# Reading a nanobody interface with ParE

The starting design is a nanobody (VHH) modelled against the plasmid stabilization system protein ParE from Cruoricaptor ignavus, lying mainly along the target's helices.

Target sequence: MDFSWKSIIRPSAYLDIEEAADYYFAIEPKLARRFIISFHKTVEKILVNPLGYEIKFSGKIRTVLVKNFPYKIYFVVMDETVVILAVLHAKSLREKRFLDL

Starting nanobody: QVQLVESGGGLVQAGGSLTLSCVASGRTYLIPAMGWFRQAPGKEREFVAAISWDGSRTNYADSVKGRFTISRDDAKNTVYLQMNSLKPEETAVYYCAAGNLFRVGRSEEDYDYWGQGTQVTVSS

The two are predicted to dock like this:
């Protein structure tokens, strides 16, 4: 069955992305833009084959690093849709919340 | 915050052309999807066109497909709407909108930031 994957970003994940971009902007404006570009491209790669990423948490949550940045994208695959749950720094303790799912 | 300012509206004869511009300022490094909407007097605001963050995907209302072209120039933080073969029913205030990161949406609810609008009047 041929189809295009769709993506949905949860509101909390939008806030994660803005927080990371603002962090990089305070260092150097061009770095914030590069982070956002890398984030977009990484999501586009997920959408090519989202099931090709290993499940890491709760039997359903997959992760991937944003290319060239120490941030992980946390997502689930539901029907024909990739749902982005969070975008956290690789050293963040906040990913522990996914252990209880 | 992103602030959006439209320009390029005006009076044009039916069959004529206009190019609208939308200059973004503020948090432009987020590179959102962008859209154009329009509102004629006494009508609800309706979708016209949208473009993805990198310009690779576009979406058009059926009524404008083939005549209108949306494009973006990120170096200038500007989104354009080229309108060709204009019809009198396209008289409206045209609004630029900036959305969430990935959706090239057709609904007002997909867009968080809005310009003040620019008037386009197409005479018969």
């Amino acid at each position: 069955m041929d189809f295009s994957w769709k993506s949905i970003i949860r509101p909390s994940a939008y806030l994660d992305i803005e927080e990371a971009a603002d962090y990089y902007f305070a260092i150097e404006p061009k770095l914030a833009r590069r982070f956002i570009i890398s984030f977009h491209k990484t999501v586009e790669k997920i959408l090519v084959n989202p099931l090709g990423y290993e499940i890491k948490f709760s039997g359903k949550i997959r992760t991937v690093l944003v290319k060239n940045f120490p941030y992980k994208i946390y997502f689930v695959v539901m029907d024909e849709t990739v749902v982005i749950l969070a975008v956290l720094h690789a050293k963040s303790l906040r990913e522990k919340r996914f252990l209880d799912l | 915050q992103v602030q959006l300012v439209e320009s390029g509206g005006g009076l044009v004869q039916a069959g004529g052309s206009l190019t609208l511009s939308c200059v973004a300022s503020g948090r432009t490094y987020l590179i959102p999807a962008m859209g154009w909407f329009r509102q004629a007097p006494g009508k609800e605001r309706e979708f016209v066109a949208a473009i993805s963050w990198d310009g690779s995907r576009t979406n058009y209302a059926d009524s404008v497909k083939g005549r209108f072209t949306i494009s973006r120039d990120d170096a200038k933080n500007t989104v354009y709407l080229q309108m060709n073969s204009l019809k009198p029913e396209e008289t409206a205030v045209y609004y630029c909108a900036a959305g969430n990161l990935f959706r090239v949406g057709r609904s007002e609810e997909d867009y968080d930031y809005w310009g003040q609008g620019t008037q386009v009047t197409v005479s018969s």

Numbering runs sequentially along each chain and follows no antibody scheme. In CDR1, R27 forms salt bridges with target E18 and D22, while Y29, L30 and I31 rest on helical residues including A21, F25, I36 and I37. CDR2's W53 lies against target I37 and H40 and hydrogen-bonds to E44. In CDR3, L101 and F102 cover a patch around target I9, H40 and V43.

Every structure here, and every verdict on whether binding rises, falls or holds, comes from computation rather than measurement.

## 1. What does R27I do in CDR1?

The candidate ranks better and becomes the working design. Isoleucine gives up the salt bridges to target E18 and D22 and finds no stable contact of its own. The pose shifts, bringing binder Y29 onto target E18 and I36, and binder L30 onto target Y14. The benefit may come from this repositioning.

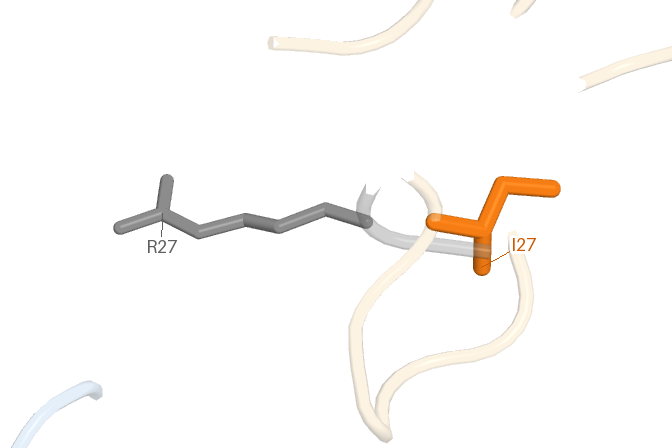
R27I, with the old binder laid onto the new pose, the old side chain gray and the new one orange; target residues, otherwise blue, are too distant to be drawn. Throughout, dashed lines are the polar contacts of just the one model drawn; some don't hold up in repeat predictions, and the text doesn't count them.

## 2. How does L101G+F102Y+R103Q affect CDR3?

The modelled interaction gets stronger, and all three substitutions are carried forward. L101 already lacks steady contact in the shifted pose, and glycine only grazes target S7. Y102 keeps phenylalanine's packing on target H40, V43 and L47, adds F3 and E44, and hydrogen-bonds to H40 and, through backbone, S7. Q103 preserves a hydrogen bond to the target's F3 backbone while removing a positive charge beside its K6. Either could help, but their effects cannot be separated.

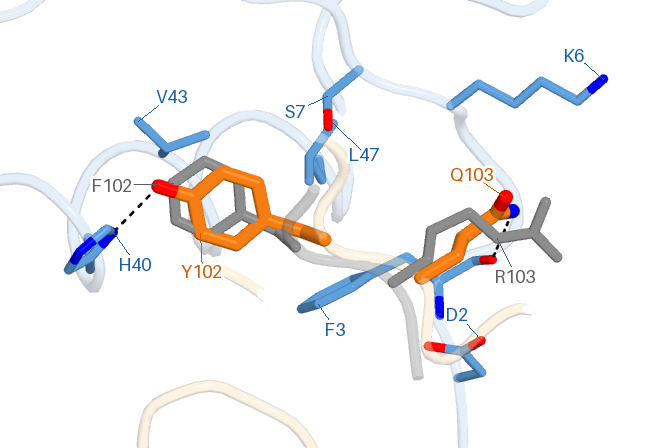
F102Y and R103Q beside target D2, F3, K6, S7, H40, V43 and L47.

## 3. What follows from I27T+G101D+Y102W?

This candidate ranks far worse, with no reliable pose to inspect. Tryptophan may be too bulky for tyrosine's site, or aspartate may suit position 101 poorly, but no single substitution can be blamed.

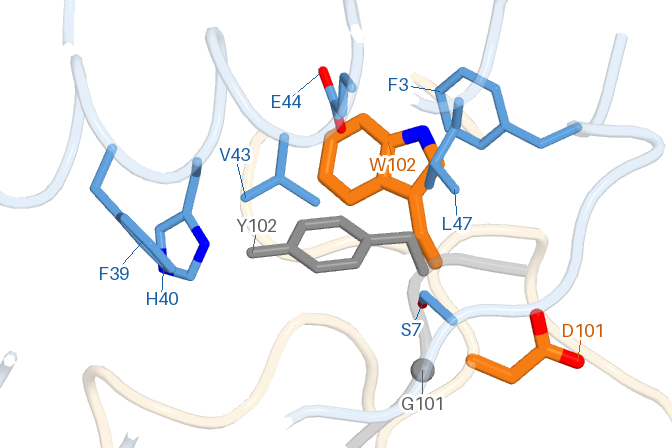
Y102W and G101D laid onto the earlier pose, near target S7, H40, V43 and L47.

## 4. How does Q103S fare in CDR3?

The modelled interaction gets much weaker. Glutamine lies against target D2, F3 and K6 and bonds to the F3 backbone; serine holds none of these, probably because it is too short. The salt bridge from binder R57 to target D2 also disappears.

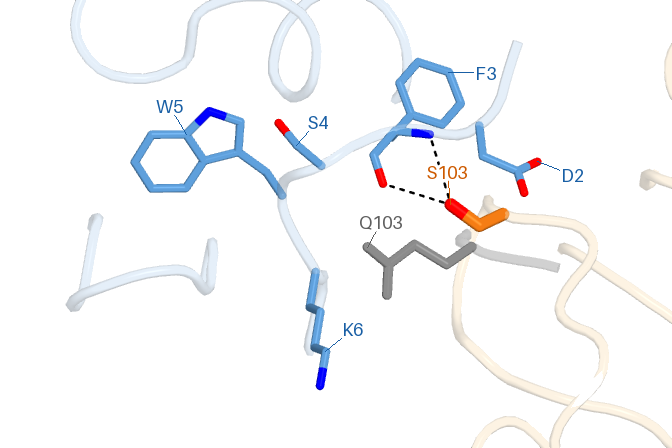
Q103S beside target residues D2 through K6.

## 5. What happens with V104S in CDR3?

It ranks far worse. Valine packs against target D2 and makes a backbone hydrogen bond to it, and serine loses both. Binder Y102 also leaves target F3. Valine's branched side chain may help hold the loop against the target's N-terminus.

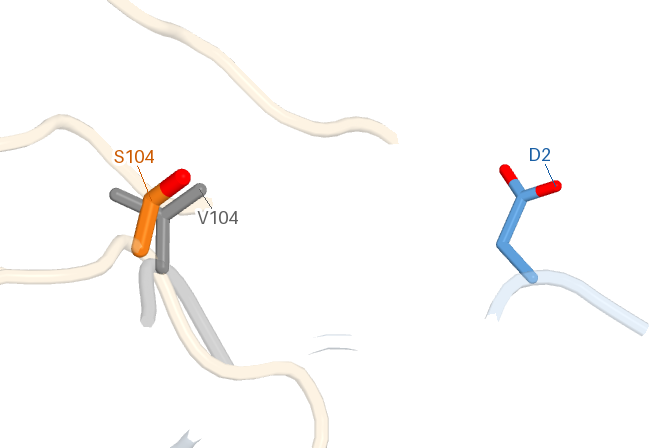
V104S beside target D2.

## 6. What is the effect of G101Y in CDR3?

The candidate ranks far worse. Where glycine merely brushes target S7, tyrosine packs on I9 and H40. However, the pose shifts, and binder R57 loses target D2 and F3. The new ring seems to make its contacts at the expense of the wider fit.

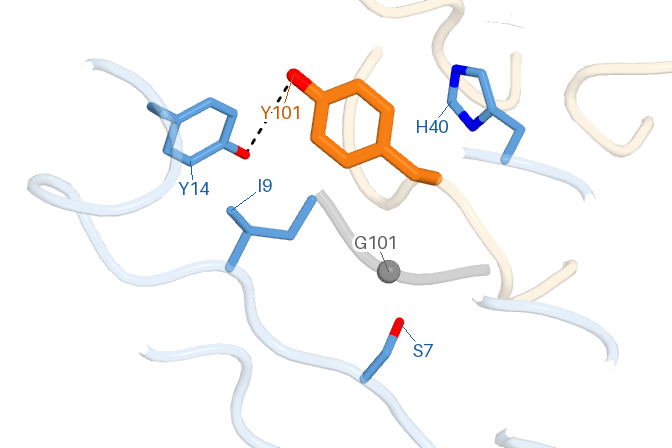
G101Y among target S7, I9, Y14 and H40.

## 7. How does Y29R+Y102H+V104A compare?

The modelled interaction is much weaker. R29 gains a salt bridge to target D22 but lacks tyrosine's backbone bond to H40. H102 still bonds to target S7 and H40, yet no longer packs on F3, E44 or L47, and A104 lets go of D2. The lost contacts plausibly outweigh the new charge pair, though each substitution's share is unknown.

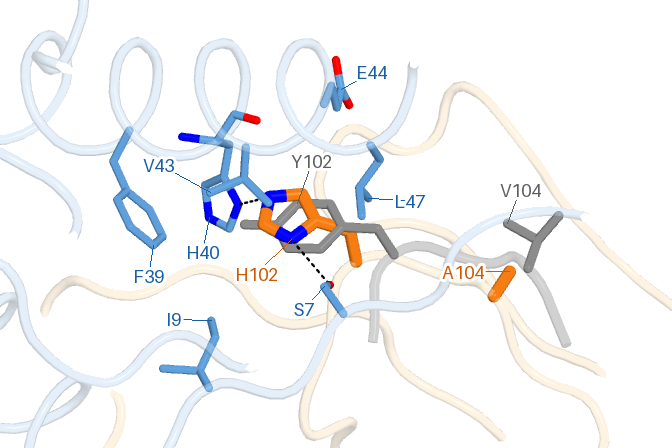
Y102H and V104A, with target S7, H40, V43, E44 and L47.

## 8. Where does N100H in CDR3 rank?

It ranks worse than the working design. Asparagine only skims target S7, I9 and Y14. Histidine gains a backbone hydrogen bond to S7, but binder Y102 loses its own bond to that residue, and binder R57 leaves target D2 and F3. The larger side chain may displace the loop.

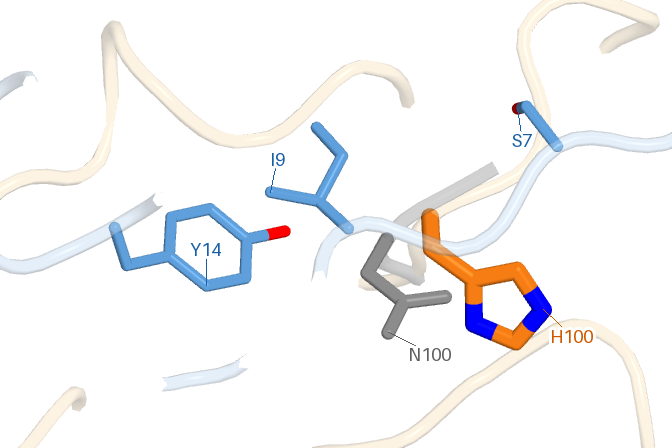
N100H near target S7, I9 and Y14.

## 9. What does L30G do in CDR1?

The modelled interaction strengthens, making this the new working design. Glycine surrenders leucine's packing on target Y14 and I17. In exchange, binder I27 settles onto target Y14 and E18, and binder T28 makes a backbone hydrogen bond to E18. Removing the side chain apparently lets CDR1 seat more closely on the helix.

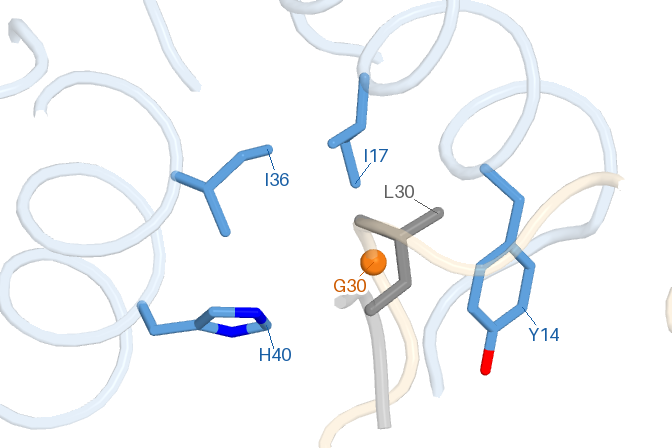
L30G near target Y14, I17, I36 and H40.

## 10. How does G101Y behave with G30 in place?

It again ranks far worse, this time without a dependable pose. Glycine makes only glancing contact with target S7, so its value probably lies in its small size or backbone flexibility.

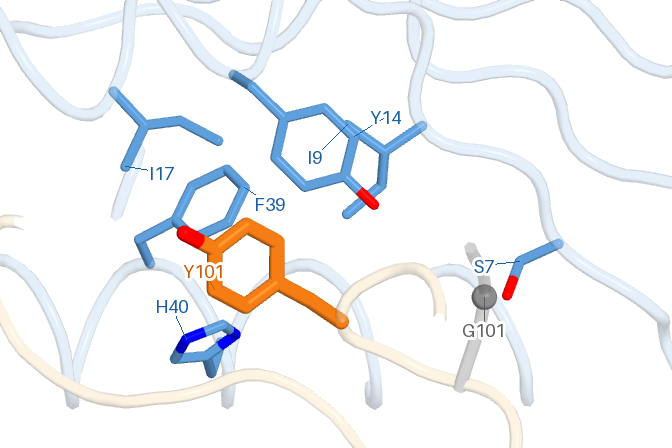
G101Y laid onto the earlier pose, near target S7, I9, Y14 and H40.

## 11. What comes of Y29N in CDR1?

The candidate ranks far worse, and its placement is uncertain. Y29 packs on target E18, A21 and I36, with backbone hydrogen bonds to E18 and H40. Small, polar asparagine probably cannot replace the ring on this partly nonpolar surface.

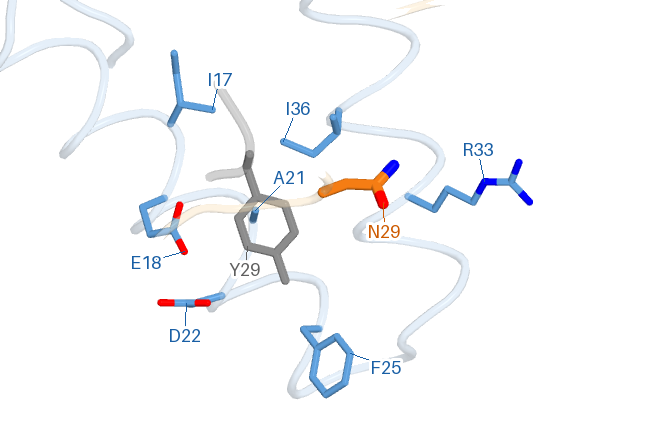
Y29N laid onto the earlier pose, near target E18, A21 and I36.

## 12. How does G30L+Y102F+Q103S fare?

The modelled interaction weakens sharply. L30 packs on target Y14 and I17 again, but the pose shifts and binder I27 and T28 lose their hold on the helix. F102 lacks the hydroxyl and loses the hydrogen bond to target H40, while S103 makes no lasting contact. Since L30 and S103 each compare poorly in single substitutions, phenylalanine's own cost is unclear.

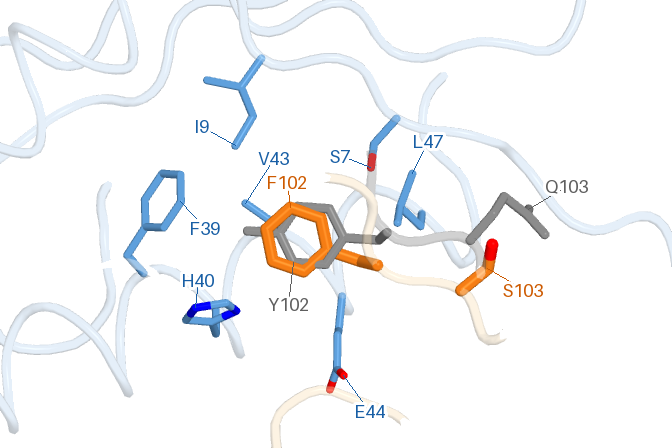
Y102F and Q103S, with target S7, I9, H40, V43 and L47.

## 13. What about P32R+Y102F+Q103S?

This combination ranks far worse. In CDR1, proline rests on target I9, whereas arginine lies against Y14 in a shifted pose. F102 loses target F3, V43, E44 and L47 along with tyrosine's hydrogen bonds, and S103 is again disengaged. Both loops are disturbed, so the decline cannot be assigned to one substitution.

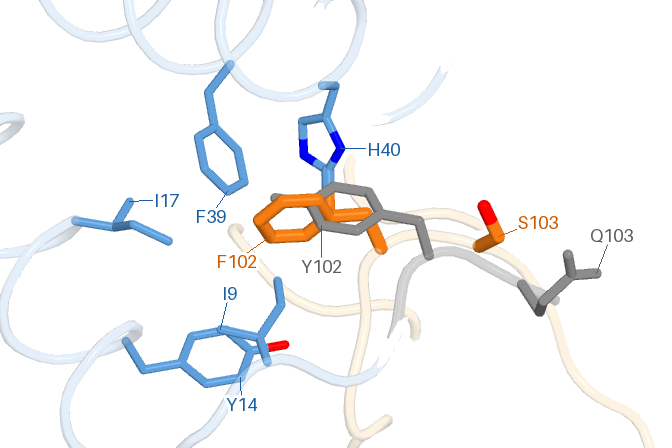
Y102F and Q103S, with the old binder laid onto the new pose, near target I9, F39 and H40.

## 14. What does Q103Y do in CDR3?

It ranks far worse and yields no trustworthy pose. Glutamine now bonds to the backbone of target F3 and W5. A rigid ring probably cannot reproduce the geometry of that flexible amide, which both donates and accepts hydrogen bonds.

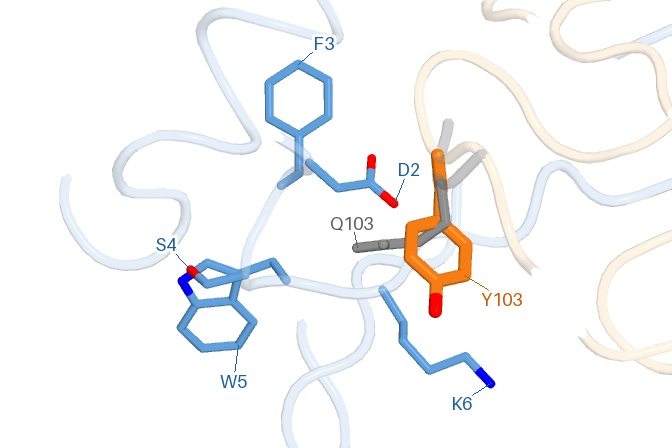
Q103Y laid onto the earlier pose, beside target residues D2 through K6.

## 15. How does P32M+W53S+Q103N compare?

The candidate ranks far worse, with no convincing placement. It replaces the proline on target I9, shortens the amide at 103 and removes the tryptophan that spans target I37, H40, K41 and E44. Any of these could matter.

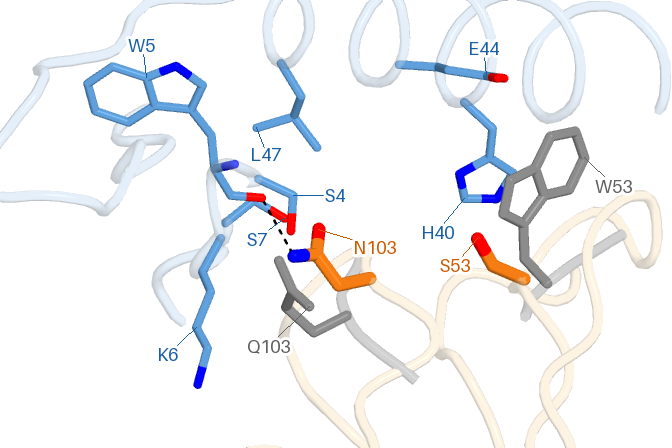
Q103N and W53S, with target W5, K6, H40 and E44.

## 16. What is the effect of N100Q in CDR3?

The modelled interaction gets much weaker. Glutamine retains asparagine's backbone-to-backbone hydrogen bond with target I9 and adds packing on Y14. These contacts do not explain the decline.

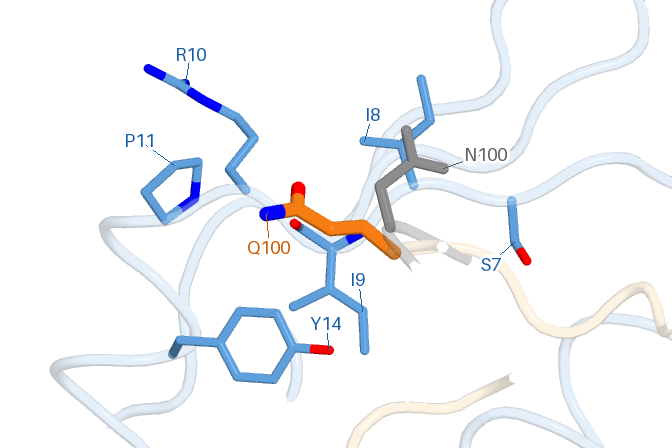
N100Q near target S7, I9 and Y14.

## 17. What follows from Y29F+Y102R+D110G?

It ranks far worse, and the pose is unresolved. F29 drops a hydroxyl, R102 replaces a broadly packed ring with a charged chain, and G110 removes a CDR3 acid that only grazes target K6. Position 102 is a plausible cause, but it is not tested alone.

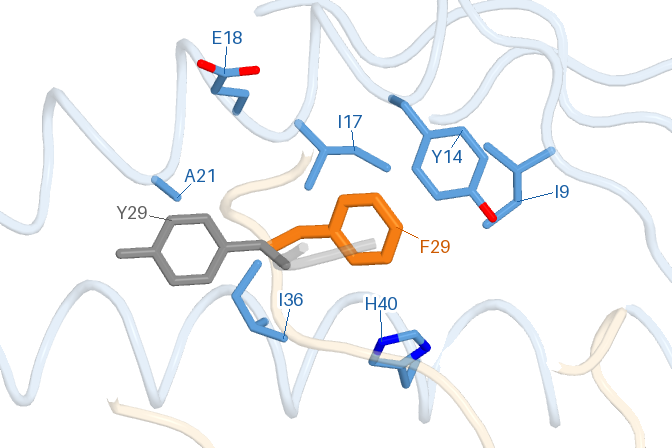
Y29F laid onto the earlier pose, near target E18, A21, I36 and H40.

## What this target wants from a binder

The best design is candidate 9, carrying R27I+L30G+L101G+F102Y+R103Q. It ranks far better than the start, and its interface is predicted with confidence.

Final nanobody: QVQLVESGGGLVQAGGSLTLSCVASGITYGIPAMGWFRQAPGKEREFVAAISWDGSRTNYADSVKGRFTISRDDAKNTVYLQMNSLKPEETAVYYCAAGNGYQVGRSEEDYDYWGQGTQVTVSS

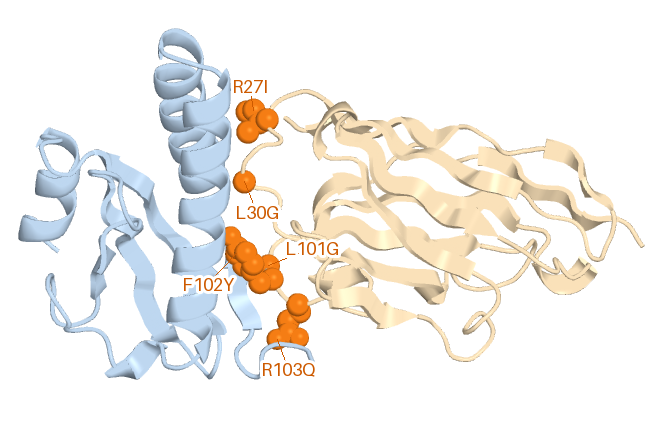
The final complex, with the target pale blue, the binder pale orange and side chains that differ from the start as orange spheres.

The predictions favor a CDR3 that bonds to the target's N-terminal backbone while packing against the neighboring helix. Y102 supplies a ring for target F3, I9, V43 and L47 and a hydrogen bond to H40, although its substitutions are only tested in combinations. Position 103 favors glutamine, whose amide reaches the target's F3 and W5 backbone. Position 104 favors valine against target D2, and position 100 favors asparagine over histidine or glutamine.

In CDR1, the models prefer nonpolar I27 on target Y14, L15 and E18, and aromatic Y29 on A21 and I36, supported by backbone bonds from T28 and Y29. In CDR2, W53 covers the helix around target H40, and R57 pairs with target D2 and E44, though neither is tested alone.

The predictions argue against leucine at 30 and tyrosine at 101, where glycine does better, and against serine at 103 or 104, tyrosine at 103 and asparagine at 29. An added contact or salt bridge is a poor guide by itself when it pulls the rest of the binder out of place.